# Reading substitutions in a minibinder against a mycobacterial protein

A phenylalanine set among aromatic and acidic neighbours marks the site on this target, a colicin D immunity protein domain-containing protein from Mycobacterium.

Target sequence: MTEKYKDLISRFINRRISAEEFESAYLVLFKNDNDQVSGTEFNTLEKLFFAIDDYVADPKLRKAVHGLDGEQLRASARDTYQMLYPA

Starting 93-residue minibinder: SDEEAAAFVAEREAKLEELFKTTPVEDLSKEMVEKVVDDIEAESKAKGPLSEYTKALLAKLRERGLNFPWMKKMRLYLARKEAGEATDSDRPD

Predicted structure:
């Protein structure tokens, strides 16, 4: 069910795409995902969705809105990956 | 005057910053966000252009005001679908 997210999340964790590219792609993938069901996997994907919503590149704006920087977002993406795709 | 324009910009920035400080995202509604944005844009027509920083604050407010309510609808939809009370056509846009 979550396999469709694996490549995208991996590419962001490994710095193959920017935070901005990750944000755009994740929102499209999540909003168009007709295979979603309630459960732990959905809750995990939702947590990353809102981490992305909290990401702000500009430091002044980030402080004002209590946002995340790129490394905090990548840490959240790493946590998501580990929960969804355990070794 | 230039002083009045600068005061307007500073006042709107402070108001938006205070809103972000005091209002949890889960308390934002689409209607509340739309009203705040519309009021500030209307004031700008009368009193002068918004700073780029103020525009960015508004854009972030709009984003949160769209995404959080959409997710609440999404969770409701998934719960109803699990109960056999909704179909794929009921999915939030």
């Amino acid at each position: 069910m979550t396999e469709k997210y694996k490549d995208l999340i991996s590419r962001f964790i490994n710095r193959r795409i920017s935070a901005e590219e990750f944000e755009s792609a994740y929102l499209v993938l999540f909003k168009n995902d007709n295979d979603q069901v309630s459960g732990t996997e959905f809750n995990t994907l939702e947590k990353l969705f809102f981490a992305i919503d909290d990401y702000v590149a500009d430091p002044k704006l980030r402080k004002a809105v209590h946002g995340l920087d790129g490394e905090q977002l990548r840490a959240s993406a790493r946590d998501t990956y580990q929960m969804l795709y355990p070794a | 005057s230039d002083e009045e324009a600068a005061a307007f910009v500073a006042e709107r920035e402070a108001k938006l910053e205070e809103l972000f400080k005091t209002t949890p995202v889960e308390d934002l509604s689409k209607e509340m966000v739309e009203k705040v944005v519309d009021d500030i844009e209307a004031e700008s027509k009368a009193k002068g252009p918004l700073s780029e920083y103020t525009k960015a604050l508004l854009a972030k407010l709009r984003e949160r005001g769209l995404n959080f309510p959409w997710m609440k609808k999404m969770r409701l939809y998934l719960a109803r679908k699990e109960a056999g009370e909704a179909t794929d056509s009921d999915r939030p846009d």

Every structure and outcome here comes from computation, with nothing measured experimentally. Each mutant alters the baseline, the best design so far. Residues belong to the binder unless marked as the target's.

## Lysine 21 to arginine, tyrosine 53 to tryptophan, glutamate 63 to aspartate, leucine 78 to isoleucine

Q: Are these substitutions favourable for binding?

A: No, they are predicted to be strongly unfavourable. Tyr53 originally rests on target Lys60 and Leu61, and Leu78 on target Gln36, Val37 and Phe42. The mutant cannot be placed reliably, leaving the cause unclear.

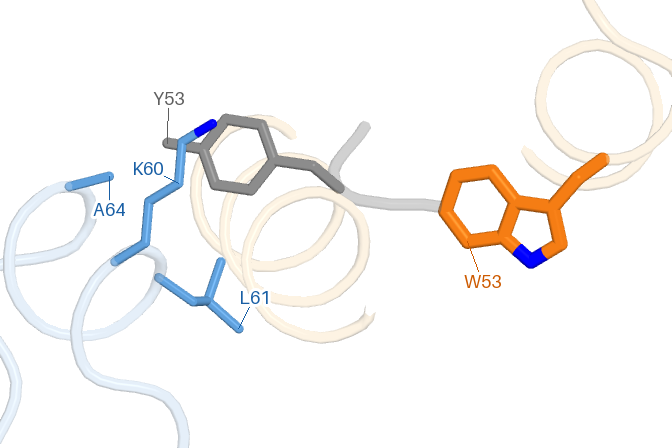
Tyrosine 53 to tryptophan, overlaid on the earlier pose near target Lys60, Leu61 and Ala64 (old side chain gray, new orange, target blue). Each close-up shows one of several predicted models, with close polar atoms joined by dashes; only those that persist from model to model count as bonds in the text.

## Serine 44 to alanine

Q: What is this substitution's net effect on binding?

A: A large predicted gain, making this the baseline. Neither side chain, on helix 2, steadily touches the target, so alanine may act by stabilising the helix. Elsewhere, Asp2 gains a salt bridge to target Lys60 and Glu82 a hydrogen bond to target Ser38, while Phe20, Glu63 and Phe68 lose packing.

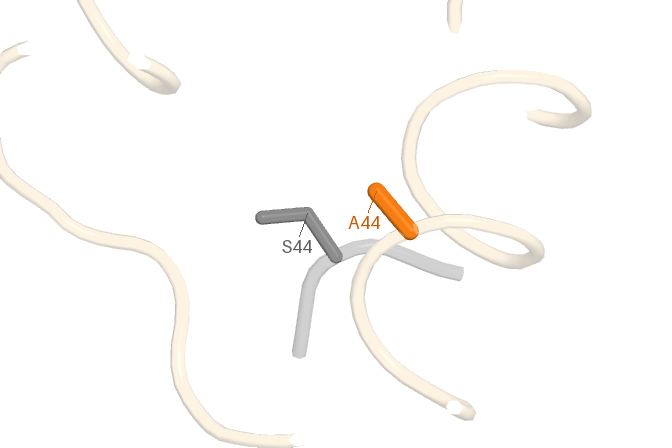
Serine 44 to alanine, with the old binder overlaid on the new pose and no target residue nearby.

## Glutamate 63 to histidine, methionine 71 to leucine, arginine 75 to isoleucine, arginine 91 to histidine

Q: Does this mutant bind more or less avidly?

A: Far less avidly, the prediction suggests. In the baseline, Met71 nestles among target phenylalanines, Arg75 pairs with target Glu46, and Arg91 hydrogen-bonds to the target backbone. No dependable pose shows which change matters.

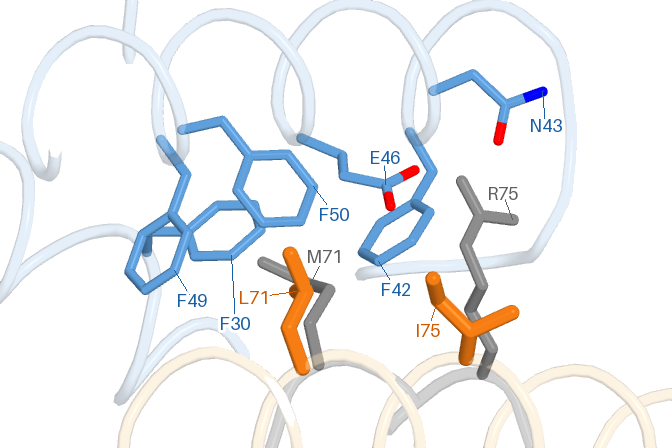
Methionine 71 to leucine and arginine 75 to isoleucine near target Phe30, Phe42, Glu46, Phe49 and Phe50.

## Tyrosine 53 to phenylalanine, phenylalanine 68 to lysine, proline 69 to alanine, tryptophan 70 to tyrosine

Q: Is this combination harmful or helpful to the complex?

A: Helpful, as modelled, and it becomes the baseline. Phe53 reaches target Leu61 as well as Lys60, and Tyr70 keeps tryptophan's contacts with target Phe30, Lys31 and Phe49. Lys81 and Asp88 newly engage target Asn34. Removing proline may steady helix 3, but no substitution can be credited alone.

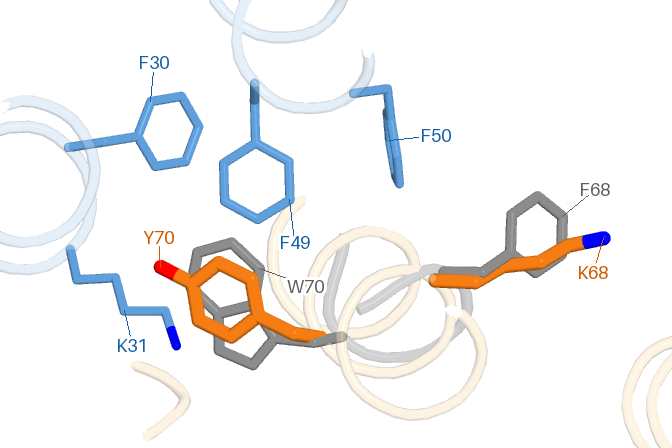
Tryptophan 70 to tyrosine and phenylalanine 68 to lysine near target Phe30, Lys31, Phe49 and Phe50.

## Lysine 68 to arginine, glutamate 82 to isoleucine, arginine 91 to histidine, aspartate 93 to glutamate

Q: Would you call these changes favourable?

A: No, the computed effect is unfavourable. His91 loses arginine's hydrogen bonds to target Gln36 and the backbone of target Phe30, Lys31 and Asp33. Ile82 gives up glutamate's bonds to target Ser38. Either loss could contribute.

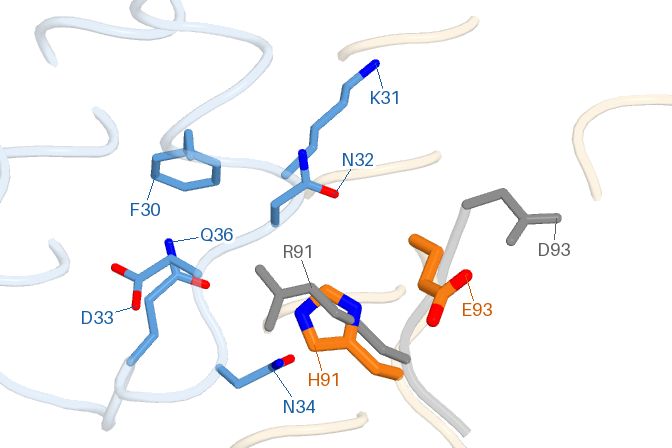
Arginine 91 to histidine and aspartate 93 to glutamate near target Phe30, Lys31, Asp33 and Gln36.

## Lysine 60 to methionine, glutamate 63 to aspartate, methionine 71 to histidine, aspartate 88 to glutamate

Q: What is the net effect on binding?

A: A large predicted loss. Met60 lacks lysine's hydrogen bond to the backbone of target Asp53. His71 bonds to target Glu46 but loses target Phe42, and its polar ring may suit this oily pocket poorly.

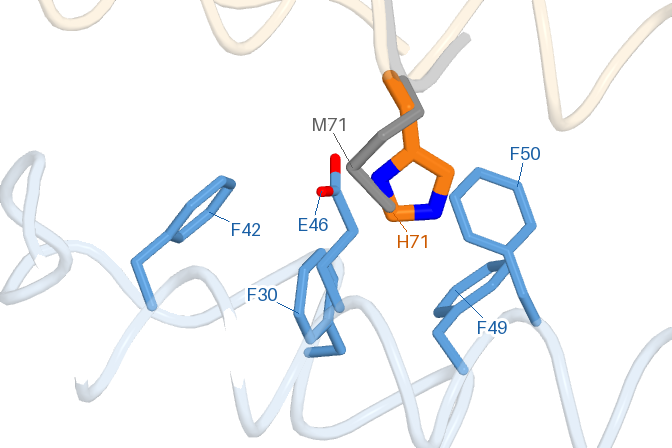
Methionine 71 to histidine among target Phe30, Phe42, Glu46, Phe49 and Phe50.

## Lysine 68 to glutamate, tyrosine 70 to phenylalanine, methionine 71 to isoleucine, arginine 91 to leucine

Q: After these substitutions, is binding tighter or weaker?

A: Much weaker, by prediction, with no trustworthy pose. Leucine cannot supply Arg91's side-chain hydrogen bonds, and branched isoleucine may fit the pocket less well than flexible Met71, though neither explanation is isolated.

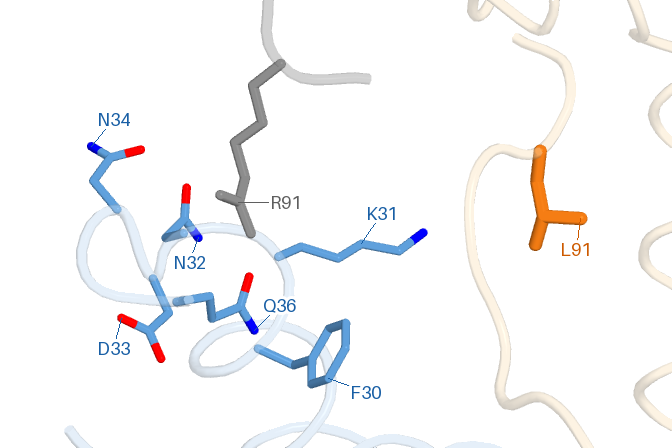
Arginine 91 to leucine, overlaid on the earlier pose near target Phe30, Lys31, Asp33 and Gln36.

## Aspartate 88 to methionine

Q: Does this substitution harm or help the complex?

A: Neither; it is modelled as roughly neutral, so the baseline stays. Both side chains lie against target Asn34, suggesting the charge is dispensable. Lys81 loses its bond to that residue's backbone at little apparent cost.

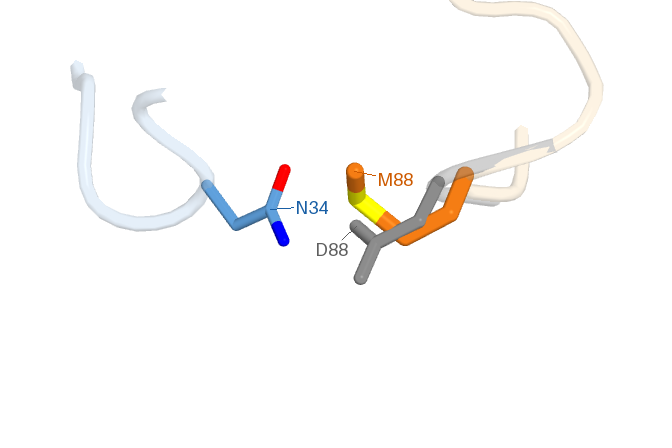
Aspartate 88 to methionine beside target Asn34.

## Alanine 6 to methionine, asparagine 67 to arginine, tyrosine 70 to glutamate, arginine 91 to tyrosine

Q: Is this set favourable for binding?

A: No, it is predicted to be unfavourable. Glu70 loses the ring's packing against target Phe30 and Lys31. Arg67 drops a hydrogen bond to target Asp53 and brings like charge near target Lys31, while Tyr91 retains only some of arginine's bonds. Met6's new packing against target Ala64 apparently cannot compensate.

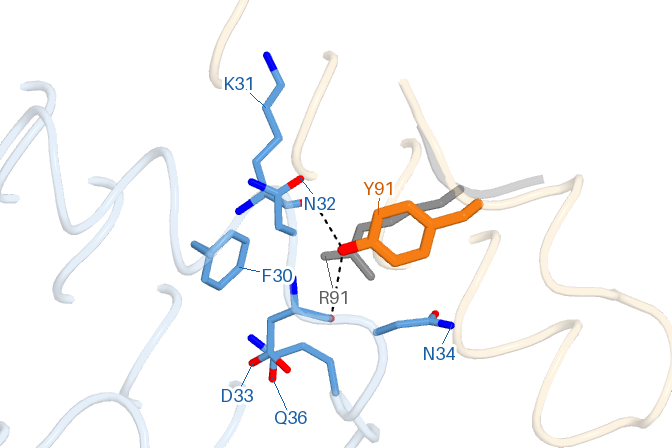
Arginine 91 to tyrosine near target Lys31, Asp33, Asn34 and Gln36.

## Leucine 57 to methionine

Q: What does this substitution do to binding overall?

A: No net effect is predicted, and Leu57 stays. Methionine keeps target Leu61 and also reaches target Ala64 and Val65, so broader contact need not improve a design.

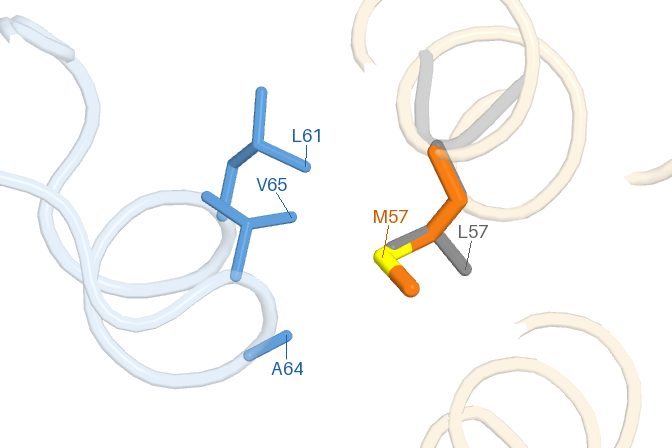
Leucine 57 to methionine beside target Leu61, Ala64 and Val65.

## Tyrosine 70 to phenylalanine

Q: Does this mutant hold the target more or less avidly?

A: Apparently neither; computed binding looks unchanged, and Tyr70 stays. Both rings meet target Phe30, Lys31 and Phe49, suggesting that the hydroxyl adds little.

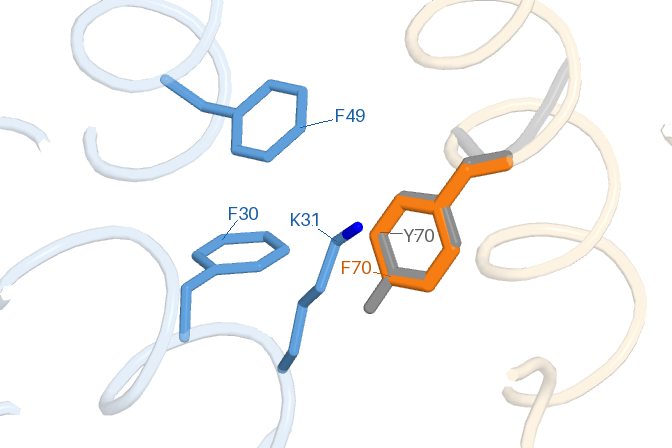
Tyrosine 70 to phenylalanine beside target Phe30, Lys31 and Phe49.

## Lysine 60 to histidine, lysine 68 to tyrosine, aspartate 88 to asparagine, arginine 91 to tyrosine

Q: Are these changes harmful or helpful?

A: Harmful, as modelled. Tyr68 gains packing against target Phe50, but His60 loses the bond to target Asp53, Tyr91 those to target Lys31 and Gln36, and Arg64 its salt bridge with target Asp54. These polar losses plausibly outweigh the gain.

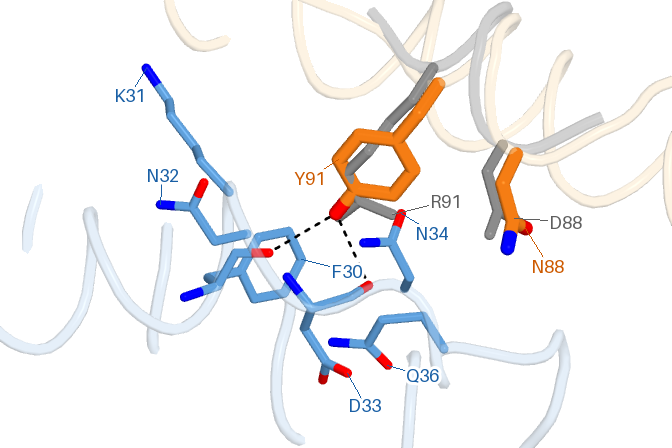
Arginine 91 to tyrosine and aspartate 88 to asparagine near target Phe30, Lys31, Asp33 and Asn34.

## Phenylalanine 53 to isoleucine, asparagine 67 to glutamine, tyrosine 70 to phenylalanine, glutamate 82 to alanine

Q: Does this combination favour binding?

A: No, weaker binding is expected. Ala82 loses contact with target Ser38, and Gln67 hydrogen-bonds to target Lys31 instead of Asp53. Ile53 keeps the same partners. Since Phe70 is neutral alone, the other substitutions are likelier causes.

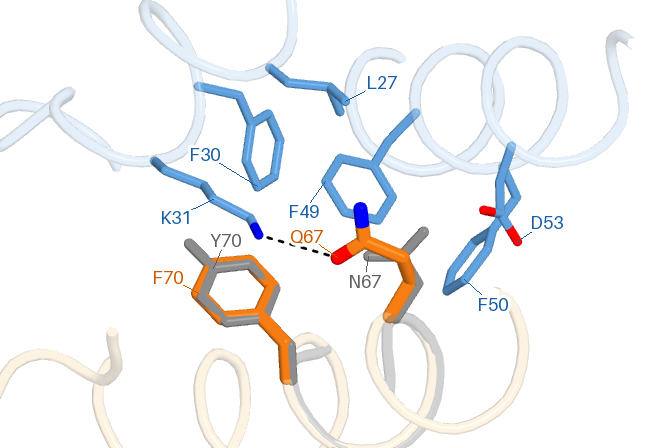
Asparagine 67 to glutamine and tyrosine 70 to phenylalanine near target Phe30, Lys31, Phe49 and Asp53.

## Aspartate 2 to tyrosine, leucine 78 to isoleucine, alanine 79 to valine, glutamate 82 to glutamine

Q: What is the net effect of these substitutions?

A: Essentially none is predicted, so the baseline stands. Ile78 keeps leucine's partners, Gln82 preserves the bonds to target Ser38, and Tyr2 swaps a salt bridge with target Lys60 for a hydrogen bond. Similar contacts may explain the tolerance.

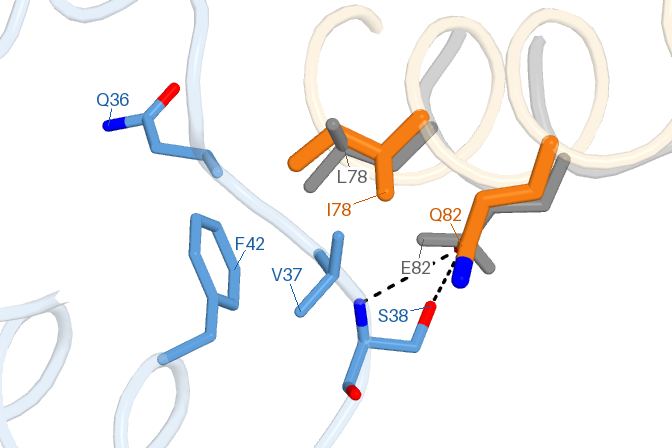
Leucine 78 to isoleucine and glutamate 82 to glutamine near target Gln36, Val37, Ser38 and Phe42.

## Alanine 6 to glycine, arginine 64 to tyrosine, glutamate 82 to glutamine, arginine 91 to valine

Q: After these changes, is binding more or less avid?

A: Far less avid, by prediction, and the mutant's placement is uncertain. Tyrosine cannot reproduce Arg64's salt bridge with target Asp54, nor valine Arg91's hydrogen bonds, so both are plausible causes.

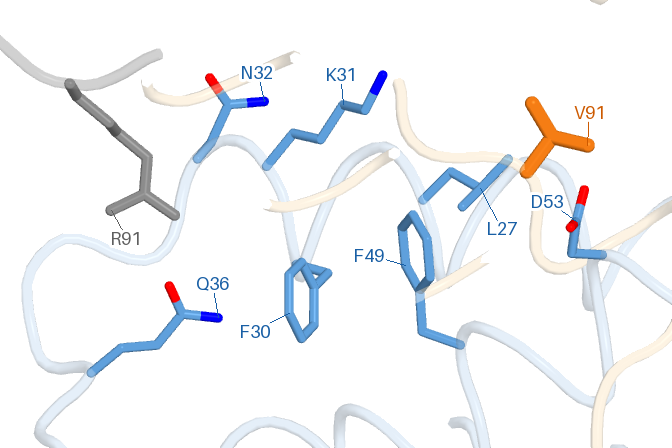
Arginine 91 to valine, overlaid on the earlier pose near target Phe30, Lys31 and Gln36.

## Arginine 75 to threonine

Q: Is this substitution harmful or helpful to the complex?

A: Neither; the computed effect is roughly neutral, and Arg75 stays. Threonine loses a salt bridge to target Glu46 and a hydrogen bond to target Asn43, and only grazes target Phe42. The contacts do not explain this tolerance.

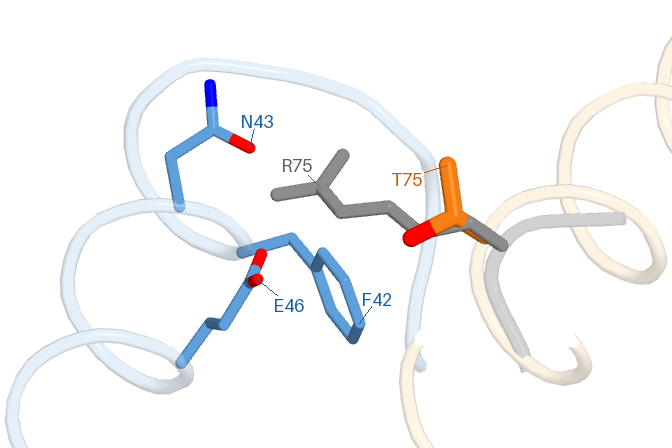
Arginine 75 to threonine near target Phe42, Asn43 and Glu46.

## The resulting design

The best design, predicted to bind far better than the start, carries serine 44 to alanine, tyrosine 53 to phenylalanine, phenylalanine 68 to lysine, proline 69 to alanine and tryptophan 70 to tyrosine.

Final sequence: SDEEAAAFVAEREAKLEELFKTTPVEDLSKEMVEKVVDDIEAEAKAKGPLSEFTKALLAKLRERGLNKAYMKKMRLYLARKEAGEATDSDRPD

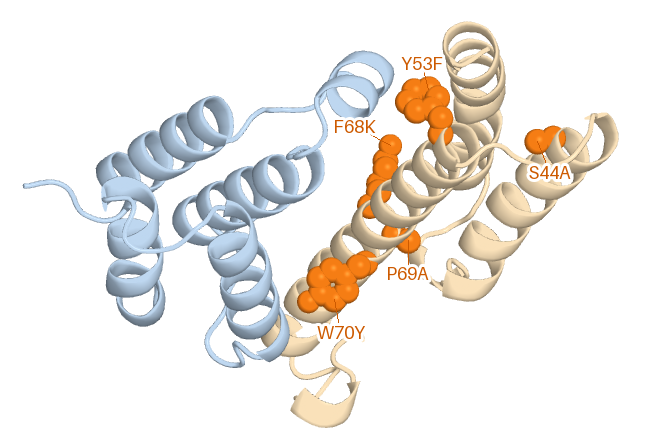
The final complex, with the target pale blue, the binder pale orange and substituted side chains as orange spheres.

## What this target wants

The predictions favour a helix that presents flexible, nonpolar Met71 and an aromatic ring at 70 to the target's phenylalanine cluster, flanked by hydrophobic side chains at 53, 57 and 78. Away from the interface, they prefer alanine to serine at 44.

They also favour Lys60, Arg64 and Asn67 facing target Asp53 and Asp54, glutamate or glutamine at 82 for target Ser38, and Arg91 bonding to the backbone around target Lys31. Positions 75 and 88 appear more forgiving.

They argue against glutamate at 70 and against replacing Met71 or Arg91. Every mutant lacking either residue fares worse, as do those altering Glu63 despite its acidic target neighbours, but these substitutions always come with others, so their individual costs remain inferences.